The target is UPF0738 protein AWH56_015770 from Anaerobacillus.

Target sequence: MAHKIEVTKLAVDEREVNVFVDHTELLLHKQIQPEGRMLADSDHIAFVYILDVDDDFIYVSFPEAVWKNLNKVLSDSLPIFLNVNEEIRVPLIQFQEELQYFISNIEENSNYGESMVQAVSKAFTFTR

Starting minibinder: MTEEEKEILDKIEDAGLRLVIEEEKKQGRLLTKEESLKIAEKYMKENGYEEFYEEIKKFVKKFR

All structures and outcomes here are computed predictions, with no affinity measured.

## Variant 1: K25→F

Binder K25, in helix 1, forms a salt bridge with target E35, makes a backbone hydrogen bond to R37 and rests against I50. The mutation is computed to be strongly unfavorable. The binder can no longer be placed reliably, perhaps because a neutral ring cannot replace the charge pair.

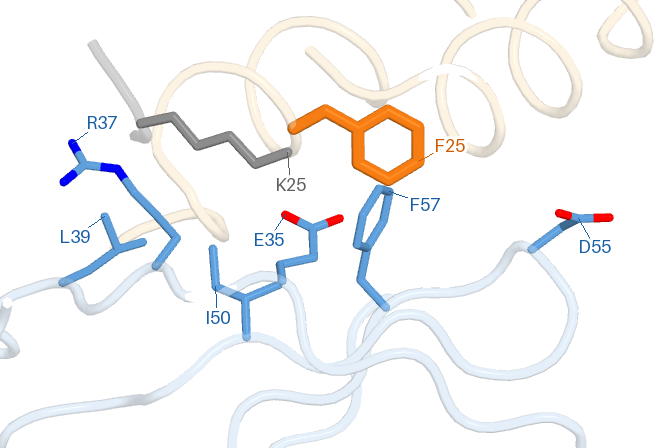
K25→F laid onto the earlier pose, with the old side chain gray, the new one orange and target residues, including E35, R37 and I50, blue. Only one of the repeated predictions is pictured each time, with dashes for its possible hydrogen bonds; only those that persist from model to model count as bonds in the text.

## Variant 2: T32→S

Binder loop residue T32 has no consistent contact with the target. The computed effect is neutral, and the start remains the reference. Serine also finds no partner, so the lost methyl group probably matters little.

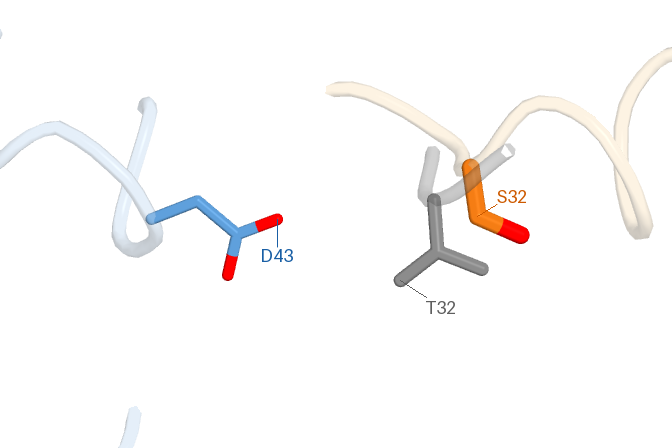
T32→S with target D43.

## Variant 3: R29→L

In the same loop, R29 lies against target A40 and N111. This mutation also comes out neutral and is not kept. Leucine retains both contacts and adds target Y112, while binder E24 gains target L39. The positive charge appears dispensable.

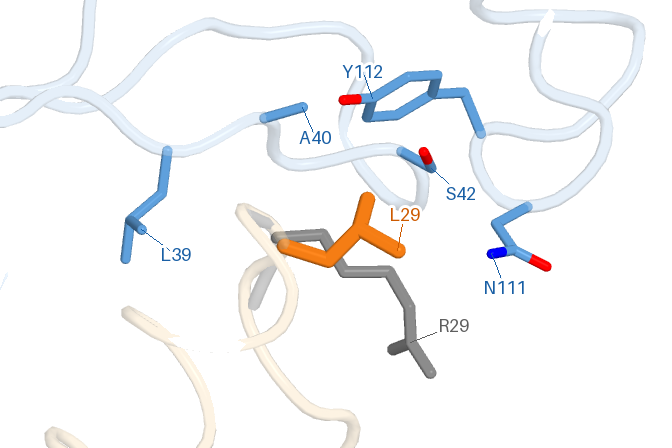
R29→L with target A40, N111 and Y112.

## Variant 4: R18→K and I21→K

On helix 1, R18 hydrogen-bonds to the backbone of target D55, and I21 leans on target F57. Together the mutations are computed to be highly unfavorable, leaving no dependable binding mode. Replacing a hydrophobic contact with a charge is a plausible cause, though neither mutation is isolated.

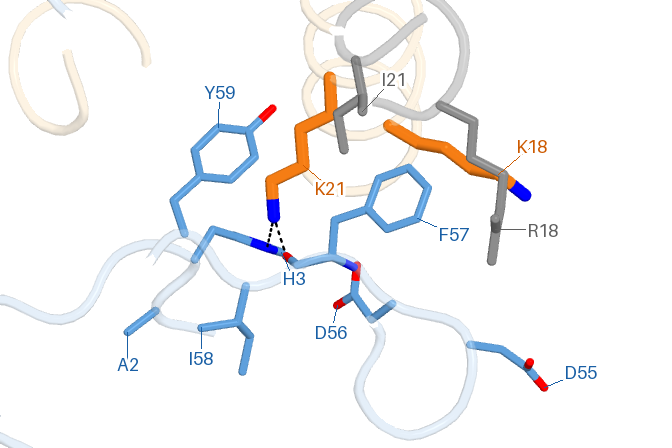
R18→K and I21→K with target D55, F57 and Y59.

## Variant 5: D14→Y and K25→I

Binder D14, in helix 1, has no regular partner, whereas K25 engages target E35, R37 and I50. The prediction is strongly unfavorable, and placement becomes uncertain. As in variant 1, a hydrophobic residue replaces K25, suggesting that its salt bridge matters, although Y14 may contribute.

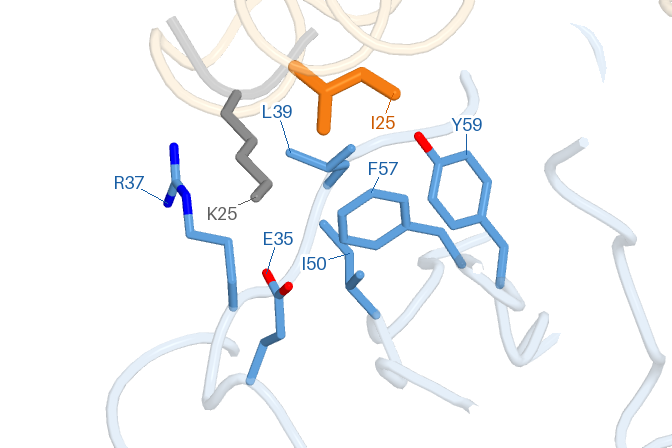
K25→I laid onto the earlier pose, with target E35, R37 and I50.

## Variant 6: R64→D

The binder's C-terminal R64 makes no lasting contact with the target. Reversing its charge is computed to be favorable, and this variant becomes the reference. D64 is equally unengaged, so the contacts do not explain the gain.

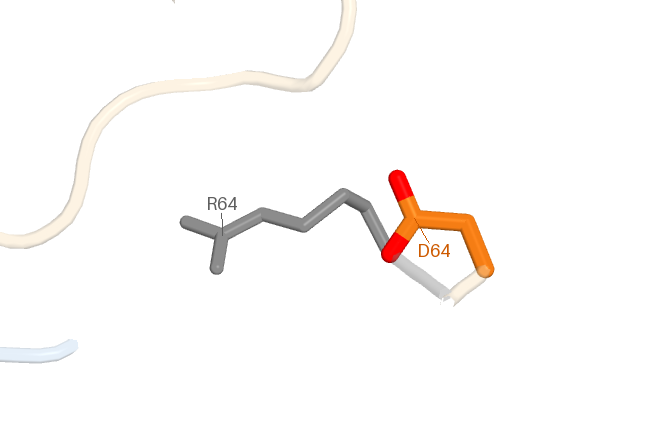
R64→D, with no target residue near enough to draw.

## Variant 7: R18→V and Q27→F

In helix 1 of the new reference, R18 touches target F57 and Q27 hydrogen-bonds to target N111. The pair is computed to be neutral and is set aside. V18 only grazes F57, F27 bonds to N111 through backbone, and binder F59 leaves target M1. Neither original side chain seems essential.

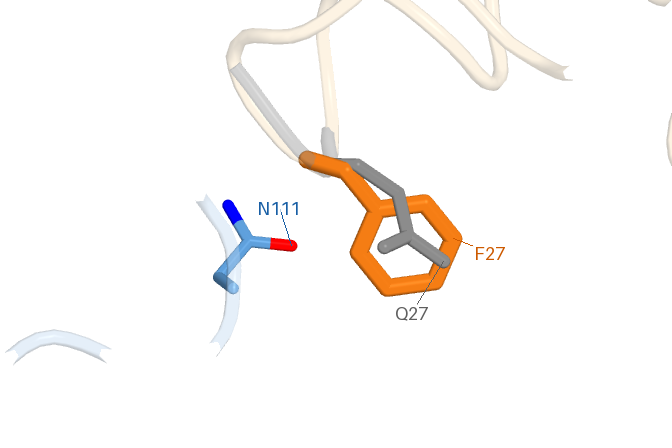
Q27→F with target N111.

## Variant 8: G28→K and F63→L

Binder loop residue G28 shares a backbone-to-backbone hydrogen bond with target A40, and F63, in the tail, touches target M1. The computed result is favorable, so both mutations join D64 in the reference.

K28 keeps the backbone bond, forms a salt bridge with target E98 and lies along Y101 and F102, despite the like charge of target R37 nearby. L63 has no settled partner, and binder Q27 and R29 lose target N111. Lysine plausibly helps by offering its aliphatic stem to the rings and its amine to the acid, but the two mutations are not tested separately.

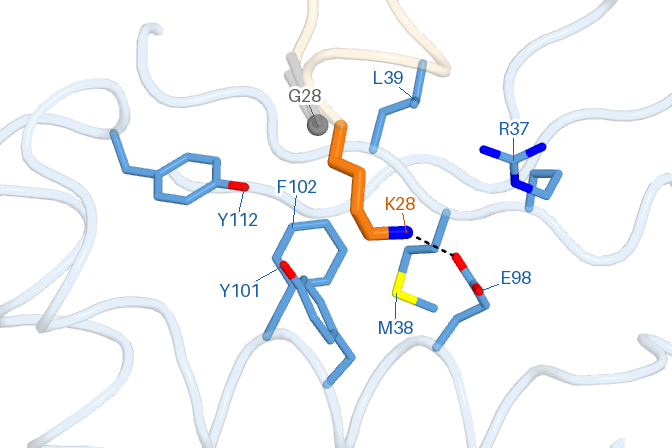
G28→K with target R37, E98, Y101 and F102.

## Variant 9: I21→A

Binder I21 now sits against target F57 and Y59. Shortening it is computed to be unfavorable. Alanine reaches only F57, and binder K25 stops resting on target R37. A methyl group probably covers too little of this aromatic patch.

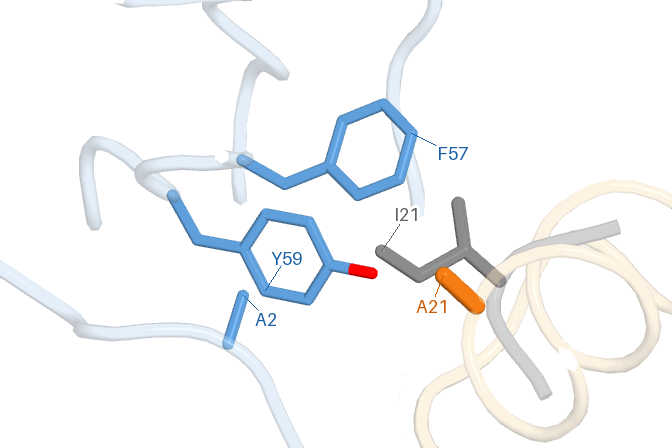
I21→A with target A2, F57 and Y59.

## Variant 10: L30→G

Binder loop residue L30 nestles among target L39, D41, V48 and Y59, and its backbone hydrogen-bonds to that of A40. Removing the side chain is computed to be very unfavorable. The binder adopts another pose, with G30 disengaged, which suggests that leucine anchors the loop on the target's strands.

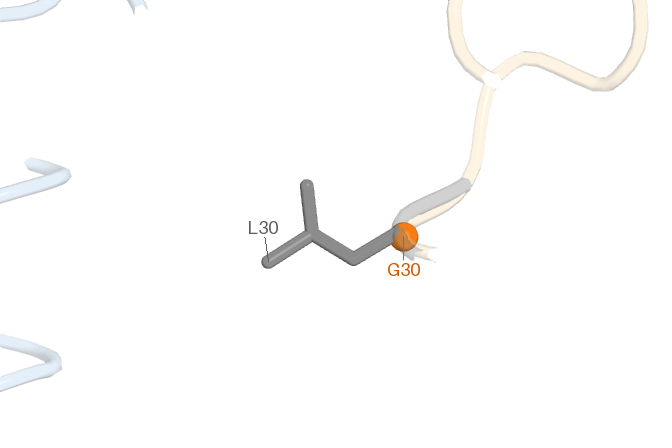
L30→G, with the old binder laid onto the new pose and no target residue near enough to draw.

## Variant 11: L30→P

Proline replaces the same leucine, with its hydrophobic contacts and backbone bond to target A40. The prediction is unfavorable. Again the pose changes and position 30 loses its partners. Proline lacks both leucine's reach and a backbone NH, and either could matter.

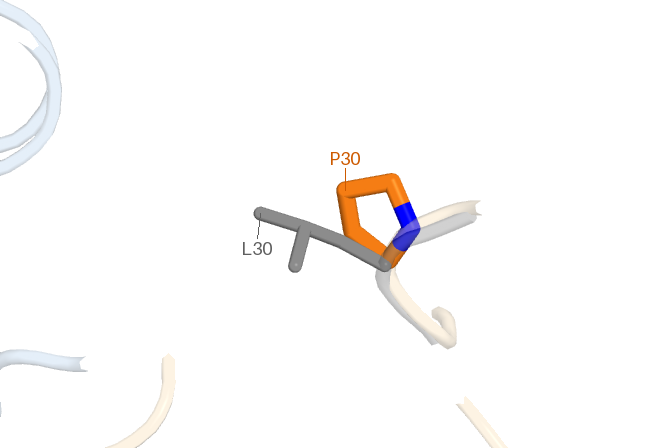
L30→P, with the old binder laid onto the new pose and no target residue in drawing range.

## Variant 12: D64→P

Binder D64 ends the chain without a stable partner. Proline is computed to be favorable here and enters the reference. It settles against target A2, H3, K4 and Y59, while binder L17 gains target F57 and R18 loses its bond to target D55. The rigid, nonpolar ring likely helps a loose tail dock.

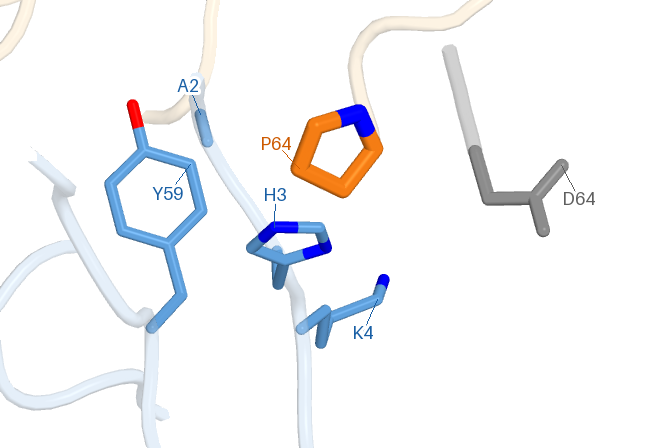
D64→P with target A2, H3, K4 and Y59, the old binder laid onto the new pose.

## Variant 13: E24→L

From helix 1, E24 touches target L39 and hydrogen-bonds to Y59. The mutation is computed to be sharply unfavorable. L24 holds neither contact, binder R29 loses target A40, and L30 loses target L39. Leucine's side chain cannot bond to the tyrosine hydroxyl, an interaction that may help seat the neighboring loop.

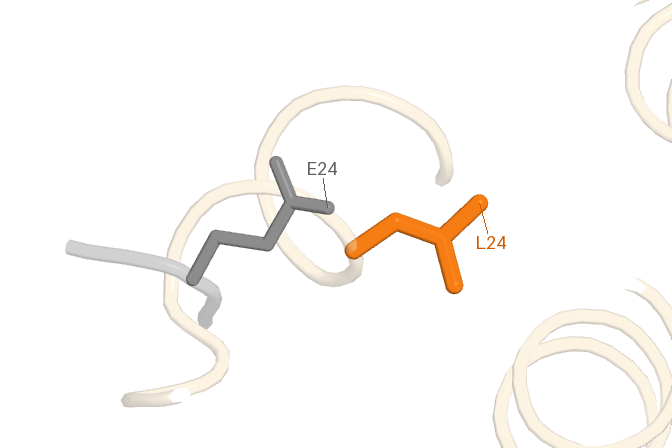
E24→L, with the old binder laid onto the new pose and no target residue close enough to show.

## Variant 14: I21→W and P64→M

Binder I21 contacts target F57, and P64 meets target A2, H3, K4 and Y59. A strongly unfavorable prediction follows. W21 still touches F57, but M64 disengages and binder L17 loses target M1, A2 and F57. Binder K28 and R29 gain hydrogen bonds to the target backbone at M38 and N111, while K25 nears the like-charged target R37. Tryptophan's bulk, the released tail or both may be responsible.

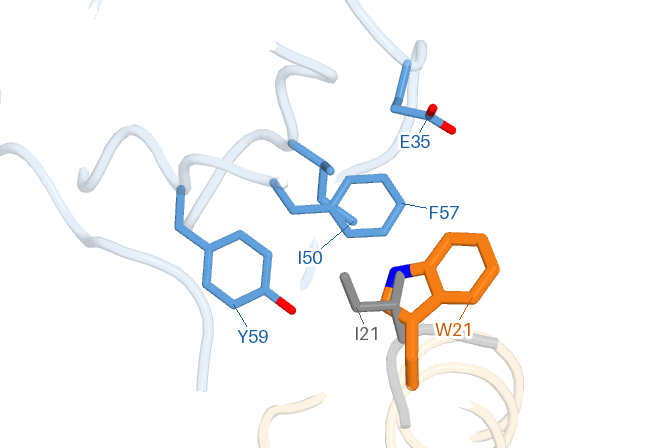
I21→W with target E35, I50, F57 and Y59.

## Variant 15: E24→K and K28→D

Binder E24 engages target L39 and Y59, and K28 pairs with target E98 beside Y101 and F102. The double charge reversal is computed to be highly unfavorable. Yet K24 keeps both contacts, and D28 trades E98 for a salt bridge with target R37, hydrogen-bonds to Y101 and retains A40 and F102. The contacts do not readily explain so large a drop, although one or both original charges may be preferred.

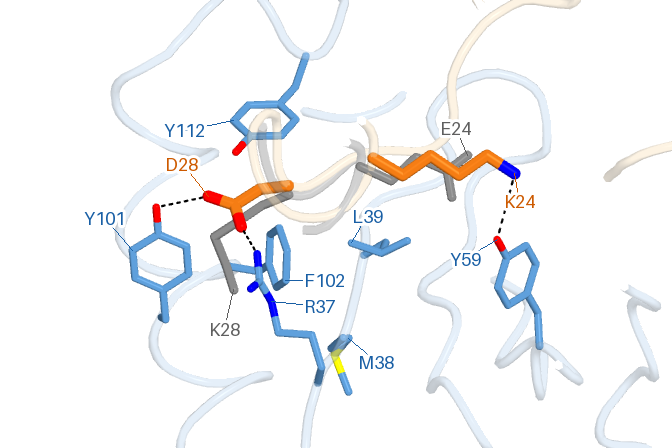
E24→K and K28→D with target R37, L39, Y59, Y101 and F102.

## Variant 16: L17→M

On helix 1, L17 spans target M1, A2 and F57. Methionine is computed to be unfavorable. It keeps only A2, and binder R29 loses target A40, though I21 gains target Y59. Branched leucine may fill this site better than a flexible chain.

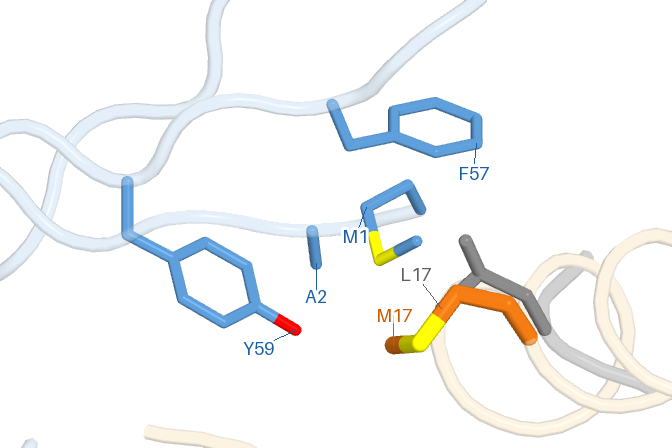
L17→M with target M1, A2 and F57.

## Variant 17: R18→P and L30→P

Binder R18 rests on target F57, while L30 contacts target L39, A40, D41, V48 and Y59. The computed outcome is very unfavorable. In a shifted pose, P18 skims target R37 and P30 meets Y112. Binder K28, R29 and P64 lose target E98, A40 and A2, respectively. L30→P is already unfavorable alone, and a proline within helix 1 probably adds strain.

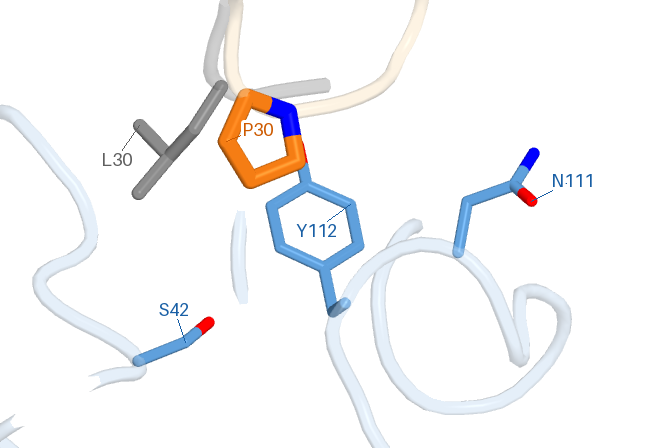
L30→P with target S42, N111 and Y112, the old binder laid onto the new pose.

## Variant 18: E24→W and R29→V

Binder E24 bonds to target Y59 and touches L39, and R29 lies on target A40. This combination is computed to be strongly unfavorable, with no trustworthy pose. Since leucine is tolerated at 29 but not at 24, losing the glutamate is the likelier cause, though valine may contribute.

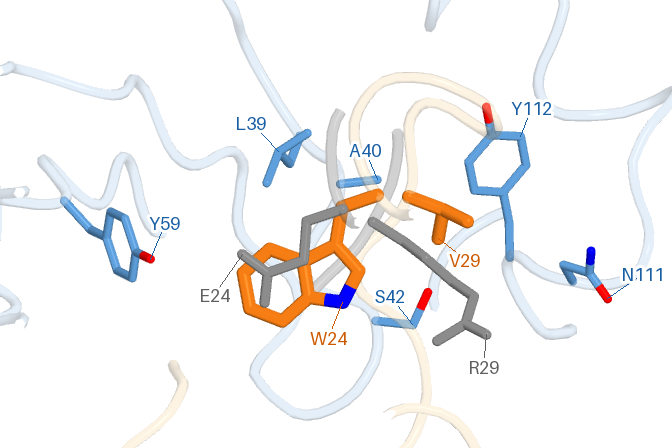
E24→W and R29→V with target L39, A40, Y59 and N111.

## Variant 19: L63→K

In the reference's tail, L63 just brushes target A2. Lysine is computed to be unfavorable. It makes only glancing contact with target Y59, and binder R29 loses target A40. These small changes leave the cause unclear.

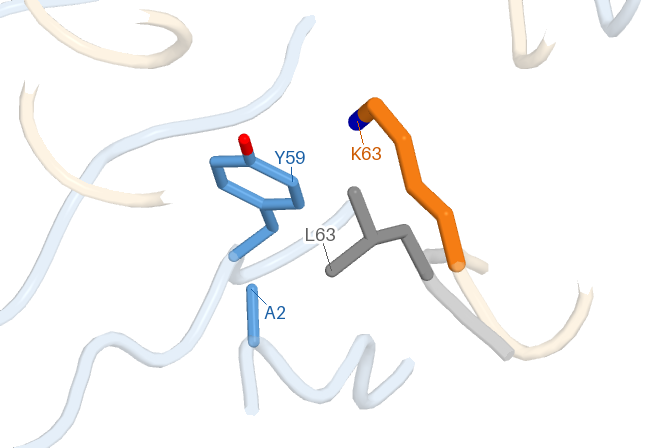
L63→K with target A2 and Y59.

## Overall best design

Variant 12 ranks highest: MTEEEKEILDKIEDAGLRLVIEEEKKQKRLLTKEESLKIAEKYMKENGYEEFYEEIKKFVKKLP

It carries G28→K, F63→L and R64→P, and is computed to be far more favorable than the start, with a confidently predicted interface.

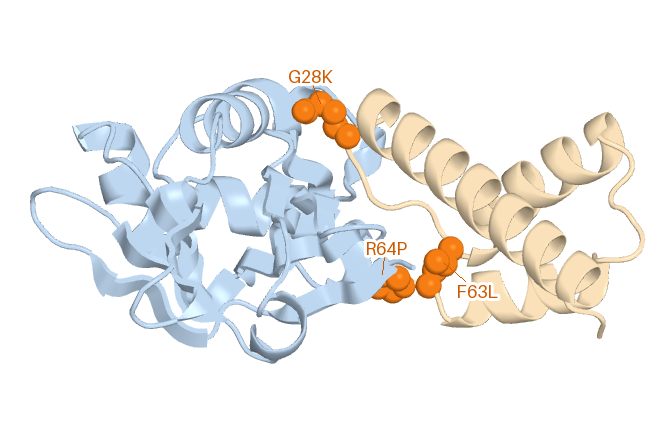
The final complex, with the target pale blue, the binder pale orange and side chains that differ from the start as orange spheres.

## What the predictions favor

The predictions favor an interface carried by the binder's first helix, the following loop and the tail. The helix does best with medium-sized, branched hydrophobic residues: L17 against target M1, A2 and F57, and I21 against F57. Beyond these it favors charges, with E24 hydrogen-bonding to target Y59 and K25 pairing with target E35.

In the loop, the backbones of binder positions 28 and 30 bond to target A40. Leucine suits 30, among target L39, V48 and Y59, and lysine appears to suit 28, reaching past target Y101 and F102 to E98. The tail favors leucine over lysine at 63 and proline at 64.

Binder positions 18, 27, 29 and 32 tolerate some substitution. The predictions argue against hydrophobic replacements at 24 or 25, methionine at 17, shrinking 21, and glycine or proline at 30. On the weaker evidence of paired mutations, they also discourage charge or great bulk at 21, reversed charges at 24 and 28, and proline within helix 1.